User: The site on my target, a DUF4286 domain-containing protein from Marinilabiliaceae, mixes greasy side chains with charged ones and exposed backbone. How can a binder cover the greasy parts while satisfying the polar groups it takes away from water?

The target: MLIFNTSFYVGEGSVEDWKRWLNEQLFVEVGKQVGDLPTEVFEVVSARPEENRIFSVQWRCSQLGEIRQVDDCVASVLSTLQSQFGESATHFSSIMKKL

The starting minibinder, 88 residues long: SRLHLHFPDDDVAILSMLPPEDHPDGYALVLAVLVRDEGDTYTGIVEAYTEEDLDNDAGPSLVFDATIDLSDDEEVKETVEEFLRENR

Predicted complex (target, then binder):
């Protein structure tokens, strides 16, 4: 099993707008282009409360083809993140293999 | 091919790469955790999985030590592909 993870570093003042973007744009487009994959959202508890809030968004993929589709779709939608949020929401992605 | 690099701190890089679809040697996923060596170079153990490895929920077909300059994503992709070829 593979997980496509995208982590977001979101400034406190942008969190509500980011949650709306997540549900109304990112999840909508992944649902349209790839389908209804098992999806989980986690907030990473930080020991440094003055820093950005950190969210991990994970799609669980049973096959390599799904990872490629999610990767491509997410990359396309993430291209709009900087124009909407500037530096107040940044991201990185990673692919994880369940042991 | 698609490369993802993440730097959780100044000294650590997390690499995940999707080689091109239908890779001639069958590689489908490359994973590494690398530690800064000097400047923009990082070193660590690289694990490469074939599509068969992933389908069978198996370990990586190739495991090797590498030192990689991470300053340019396209150069990183080429360097990883060269390692895959040299170890076939």
């Amino acid at each position: 099993m593979l997980i496509f993870n995208t982590s977001f570093y979101v400034g406190e003042g942008s969190v509500e707008d980011w949650k709306r973007w997540l549900n109304e744009q990112l999840f909508v487009e992944v649902g349209k282009q790839v389908g209804d994959l098992p999806t989980e959202v986690f907030e990473v508890v930080s020991a440094r409360p003055e820093e950005n809030r950190i969210f991990s968004v994970q799609w669980r993929c049973s096959q390599l083809g799904e990872i490629r589709q999610v990767d491509d779709c997410v990359a396309s939608v993430l291209s709009t993140l900087q124009s909407q949020f500037g530096e107040s929401a940044t991201h990185f992605s990673s692919i994880m293999k369940k042991l | 091919s698609r490369l993802h690099l993440h730097f959780p701190d100044d000294d650590v890089a997390i690499l995940s790469m999707l080689p091109p679809e239908d890779h001639p040697d069958g590689y489908a996923l490359v994973l590494a955790v690398l530690v800064r060596d000097e400047g923009d170079t990082y070193t660590g153990i690289v694990e490469a999985y074939t599509e068969e490895d992933l389908d069978n929920d198996a370990g990586p077909s190739l495991v090797f030590d590498a030192t990689i300059d991470l300053s340019d994503d396209e150069e990183v992709k080429e360097t990883v592909e060269e390692f895959l070829r040299e170890n076939r």

Expert: The structures and outcomes here are all computed, so treat them as plausible predictions that no measurement has checked. At the start, the binder's first strand puts R2 against the target's acidic D71 and D72, with H4 also reaching D71. The binder's second strand meets target I95 through S16 and L18, while its first helix and the following loop lie along target L64 and K97.

User: True or false: H4A with L54E strengthens binding to the target.

Expert: False; predicted binding gets much weaker. Binder H4 originally hydrogen-bonds to target D71 and rests against F4 and S93, while L54, in the binder's helix, meets target L2 and K97. The variant cannot be placed reliably, so its contacts are unknown. Losing the histidine ring or putting a charge beside a greasy patch could each be costly.

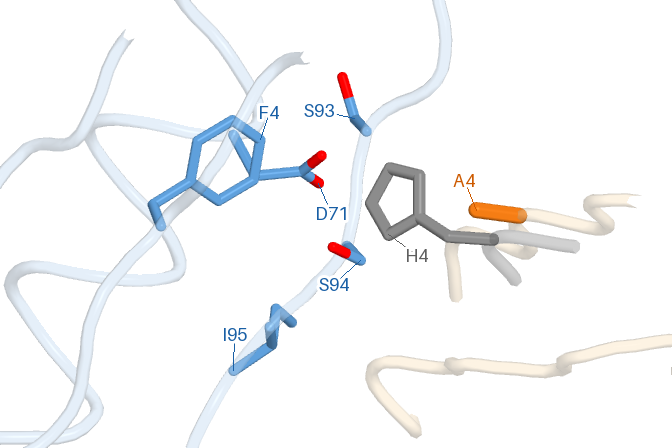
Binder substitution H4A, with the old side chain gray, the new one orange, and target F4, D71, S93, S94 and I95 blue. The close-ups each come from a single predicted structure, whose polar contacts are dashed; the description keeps to bonds found in a majority of the models.

User: What is your verdict on L18M with L54M: a help, a hindrance, or neither?

Expert: A large predicted hindrance. Binder M18 keeps target I67 and I95 but trades D71 for R68. Binder M54 retains target L2 and K97 and adds L64. The contacts hardly explain such a drop, though flexible methionine may fit less snugly than branched leucine.

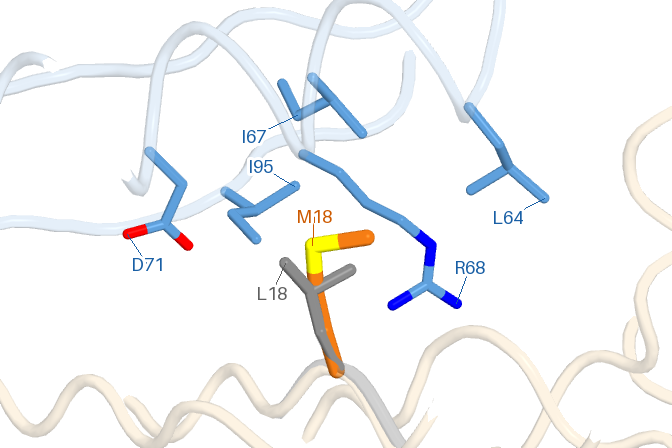
Binder substitution L18M among target L64, I67, R68, D71 and I95.

User: Hypothetically, would P19L with D53E make binding worse or better?

Expert: Better, the predictions say, and both carry forward into the best design so far. In the binder's second strand, P19 only grazes target R68, whereas L19 forms a backbone hydrogen bond to it, perhaps because removing proline's ring frees the backbone. Binder position 53 has no lasting contact either way. Elsewhere, binder D55 gains target Q63 and a hydrogen bond to L64's backbone, though binder A28 leaves L64. Binder D57 exchanges its salt bridge with target K97 for a hydrogen bond to M1's backbone.

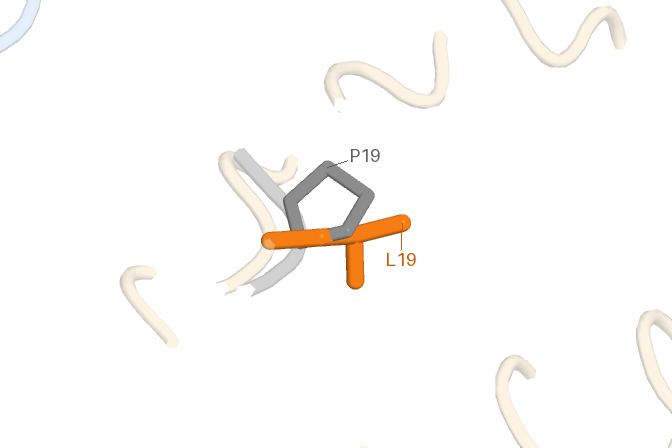
Binder substitution P19L, with no target residue near enough to draw.

User: Suppose someone swaps in L31I and L54K. Is that an upgrade?

Expert: No, a steep downgrade in modelled binding. Binder K54 still reaches target L2 and L64 but loses K97, possibly through repulsion between the lysines. In the binder's third strand, I31 settles against target K97, which L31 only brushes. New salt bridges, from binder E47 to target K97 and binder E51 to target R68, do not rescue the variant.

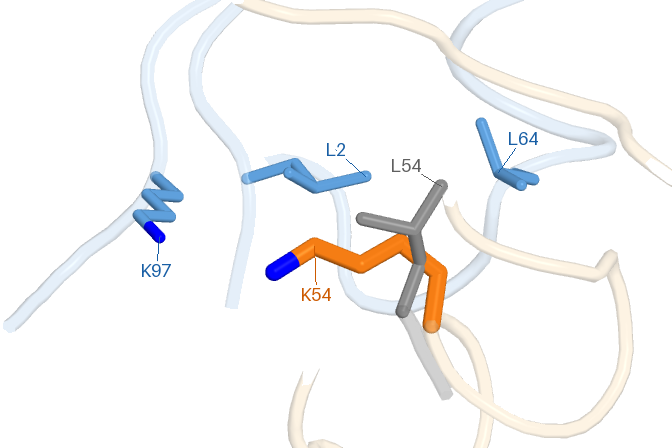
Binder substitution L54K beside target L2, L64 and K97.

User: True or false: S16M with D57L strengthens binding.

Expert: False; computed binding is far weaker. Binder M16 stays against target S94 and I95 but, lacking serine's hydroxyl, loses the hydrogen bond to I95's backbone. Binder L57 likewise gives up the bond to target M1's backbone and lies against K97 and L99 instead. Greasy contact seems a poor replacement for these bonds, although the two effects cannot be separated.

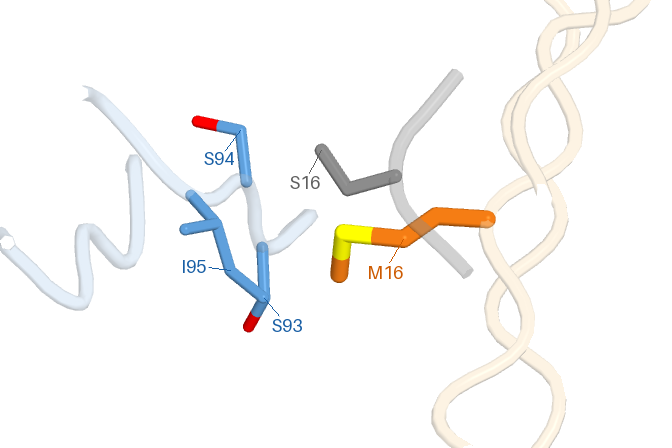
Binder substitution S16M beside target S93, S94 and I95.

User: Your verdict on H4E with D55E: help, hindrance, or neither?

Expert: A severe hindrance, as modelled. Binder E4 touches target F92 and S93 but loses F4 and the hydrogen bond to D71, an acid that probably repels it. Nearby, binder S16 lets go of target I95. Binder E55 preserves the aspartate's contacts, so suspicion falls on position 4, without proof.

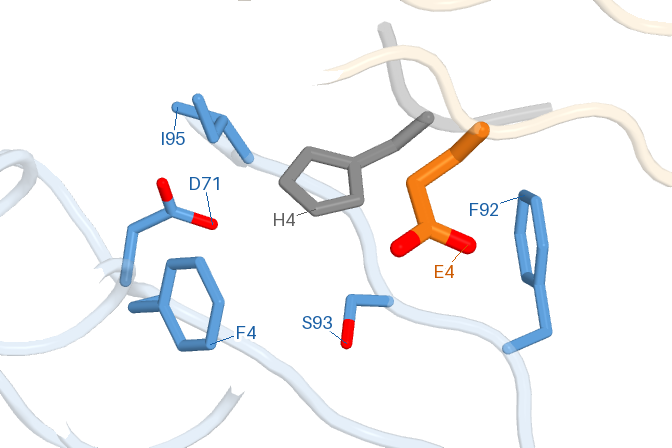
Binder substitution H4E with target F4, D71, F92, S93 and I95.

User: Would L54D with A58S make the binder worse or better?

Expert: Worse, by prediction. Binder D54 holds none of leucine's contacts with target L2, L64 and K97, and S58, in the binder's loop, loses alanine's faint touch on K97. Binder D55 and D57 also lose their hydrogen bonds to the target backbone. A short, charged aspartate may prefer water to this greasy patch, loosening the whole stretch.

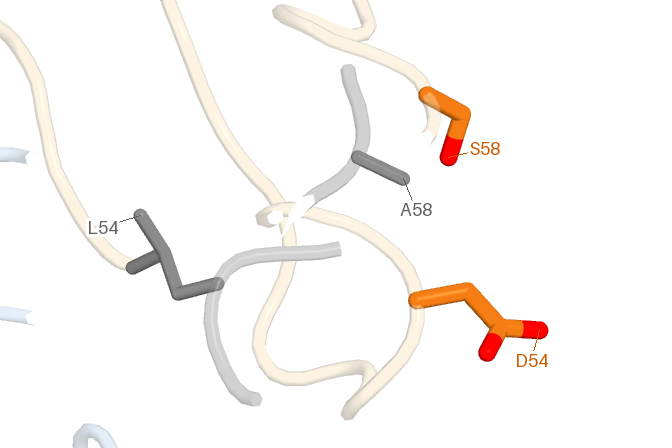
Binder substitutions L54D and A58S, with the old binder overlaid on the new pose and no target residue near enough to draw.

User: Suppose L29F and D57E go in. Would that be an upgrade?

Expert: No, a large predicted downgrade. Binder F29, in the third strand, still meets target I95, and binder E57 still bonds to target M1's backbone. The losses lie elsewhere: binder S16 parts from target I95, hydrogen bond included, and binder L54 from target K97. The bulkier ring might displace its neighbours, but that is an inference.

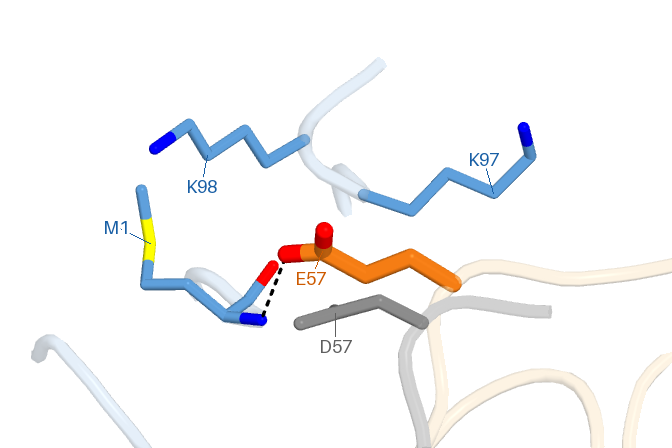
Binder substitution D57E near target M1, K97 and K98.

User: True or false: R2A with D55L strengthens binding.

Expert: False; binding is expected to weaken greatly. Binder A2 cannot make arginine's salt bridges to target D71 and D72, and only skims D71. Binder L55 loses target Q63 and the hydrogen bond to L64's backbone, leaving a glancing contact with S62. Both substitutions remove a polar partnership, so either could be responsible.

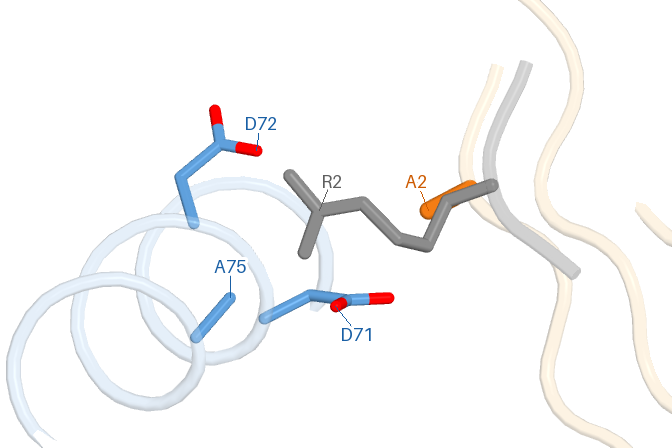
Binder substitution R2A facing target D71, D72 and A75.

User: How do you judge L31Y with L54F: help, hindrance, or neither?

Expert: A hindrance in the predictions. Binder F54 keeps target L2, L64 and K97 and adds a backbone hydrogen bond to K97, while binder Y31 loses leucine's light touch on target I95 and K97. Binder S16 and L29 both come away from target I95, which may outweigh the gains.

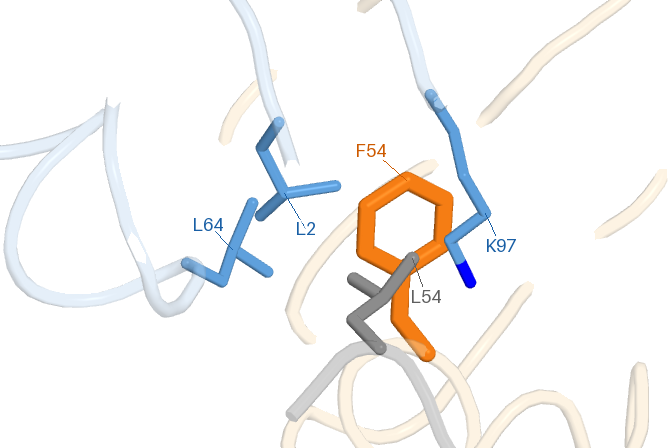
Binder substitution L54F beside target L2, L64 and K97.

User: Hypothetically, is binding worse or better with E21P and L54A?

Expert: Better, as computed, and both join the best design so far. Binder P21 rests against target R68 as the glutamate does, and may stiffen its loop. Binder A54 keeps only target L64, giving up L2 and K97. Yet binder L18 and L29 now reach target L64, and binder L31 meets target I95. A smaller side chain may let these leucines settle closer, though neither substitution can claim the credit alone.

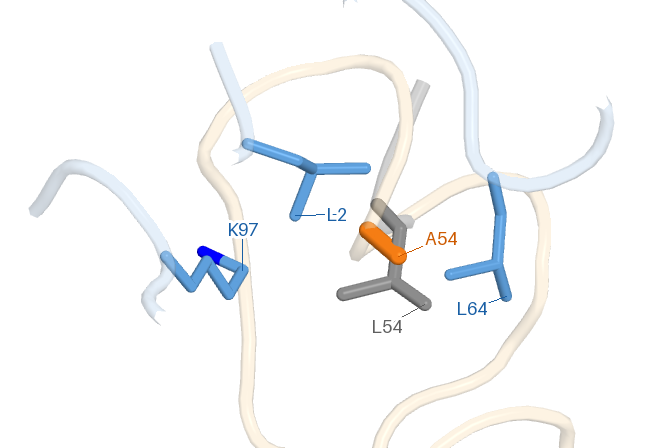
Binder substitution L54A beside target L2, L64 and K97.

User: Suppose someone swaps in L18V and A54G. An upgrade?

Expert: No, a sharp downgrade in predicted binding. Binder L18 spans target L64, I67, R68, D71 and I95, but the shorter valine keeps only R68 and D71, losing the greasy partners. Binder G54 scarcely reaches target L64, and glycine also tends to destabilize helices. Both substitutions probably trim too much.

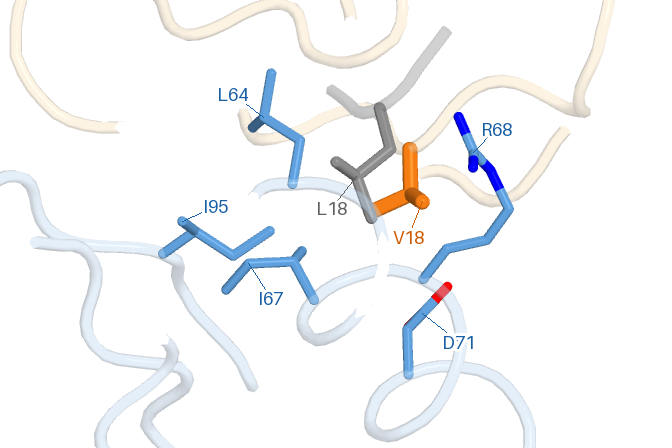
Binder substitution L18V among target L64, I67, R68, D71 and I95.

User: True or false: S16W with L18M strengthens binding.

Expert: False; modelled binding gets weaker. Binder W16 spreads over target F4, S93, S94 and I95, bonding to the backbone of S93 instead of I95. Binder H4 loses contact with target F4 and S93 and sits less closely against D71, suggesting that tryptophan crowds it out. Binder M18 also drops target D71 and I95.

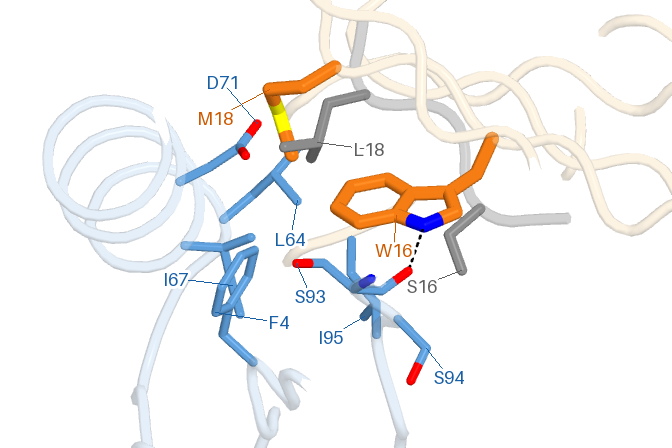
Binder substitutions L18M and S16W with target F4, L64, I67, D71, S93, S94 and I95.

User: Your verdict on H6R with Y49W: help, hindrance, or neither?

Expert: A predicted hindrance. In the binder's first strand, R6 keeps target F92 but loses histidine's hydrogen bond to Y9. In the fourth strand, binder W49 lies against target K97 as tyrosine does. Binder D57 gains a salt bridge to that lysine, but binder A58 loses its backbone hydrogen bond there. The larger side chains seem to disturb more than they add.

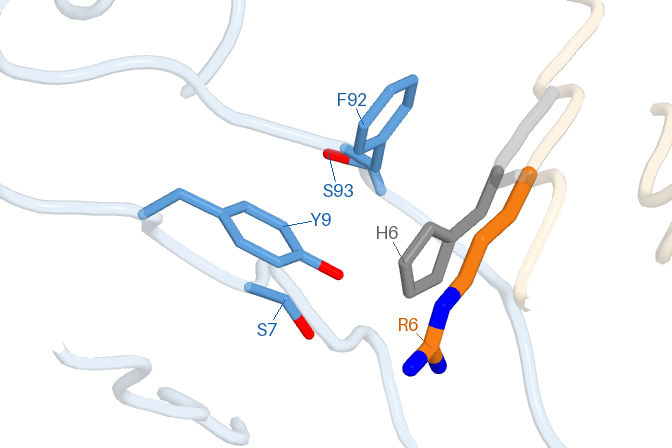
Binder substitution H6R near target S7, Y9, F92 and S93.

User: Would L5E with I14P make binding worse or better?

Expert: Worse, as computed. Binder position 5 only grazes target F92 either way, and binder P14 loses a marginal contact with target S94. However, binder H6 loses its hydrogen bond to target Y9, and binder S16 leaves S94. The harm may be indirect, since proline interrupts strand pairing and a charge replacing leucine can unsettle a fold.

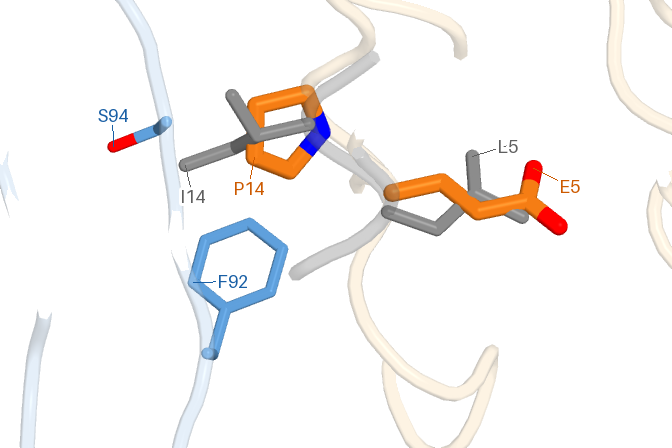
Binder substitutions L5E and I14P near target F92 and S94.

User: Suppose R2K and E51D go in. Is that an upgrade?

Expert: No, more of a wash in predicted binding, and neither is kept. Binder K2 preserves the salt bridges to target D71 and D72, suggesting that positive charge is what counts there. In the binder's helix, the shorter D51 loses the salt bridge to target R68 and only brushes L64, apparently at little cost.

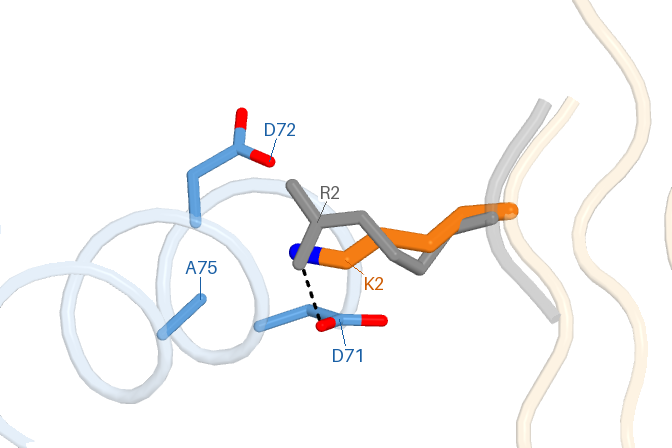
Binder substitution R2K facing target D71, D72 and A75.

User: True or false: P8R with D57W strengthens binding.

Expert: False; expected binding is much weaker. In a binder loop, R8 loses proline's slight contact with target Y9. Binder W57 keeps target K98, adds L99, and bonds to K98's backbone instead of M1's. Farther off, binder H4, S16 and L31 loosen against target D71, S94 and I95, respectively. The local contacts alone do not explain so large a drop.

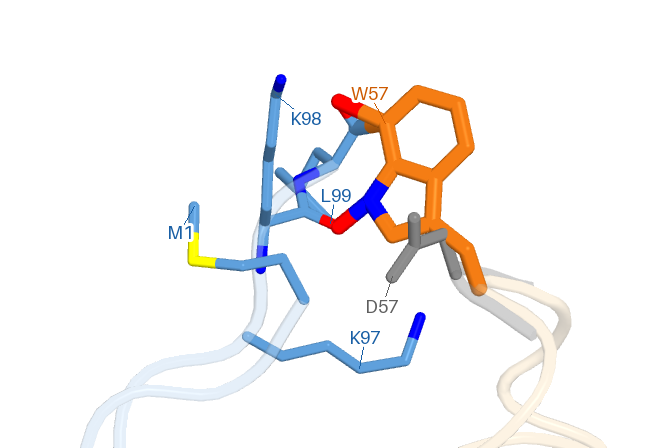
Binder substitution D57W near target M1, K97, K98 and L99.

User: Which design comes out best overall?

Expert: The one carrying P19L, E21P, D53E and L54A, which is predicted to bind far better than the start, with a confidently modelled interface.

Its sequence: SRLHLHFPDDDVAILSMLLPPDHPDGYALVLAVLVRDEGDTYTGIVEAYTEEEADNDAGPSLVFDATIDLSDDEEVKETVEEFLRENR

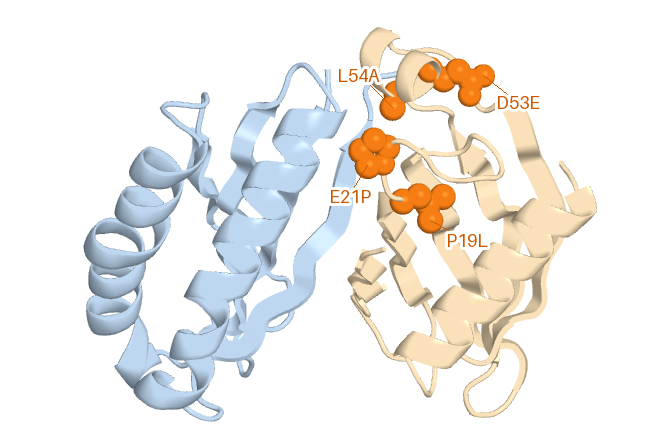
The whole final complex, with the target pale blue, the binder pale orange, and the side chains from P19L, E21P, D53E and L54A as orange spheres.

User: So what does this target want from a binder?

Expert: The predictions favor a greasy centre with well-matched polar partners around it. Leucine at binder position 18 covers target L64, I67 and I95, supported by binder L29 and L31. The target's D71 and D72 suit arginine or lysine at binder position 2. Binder histidines 4 and 6 combine hydrogen bonds with contact to the target's aromatic rings, while small polar side chains at binder 16, 55 and 57 bond to the target backbone.

They also favor binder L19 and P21 beside target R68, and alanine at binder 54 against target L64, although every substitution comes paired, so individual preferences remain inferences. They disfavor a charge or glycine at binder 54, valine or methionine at 18, an acid at 4, and bulky replacements at 16 or 57. Extra contact from a larger side chain is no bargain when established contacts, especially those with target D71 and I95, give way.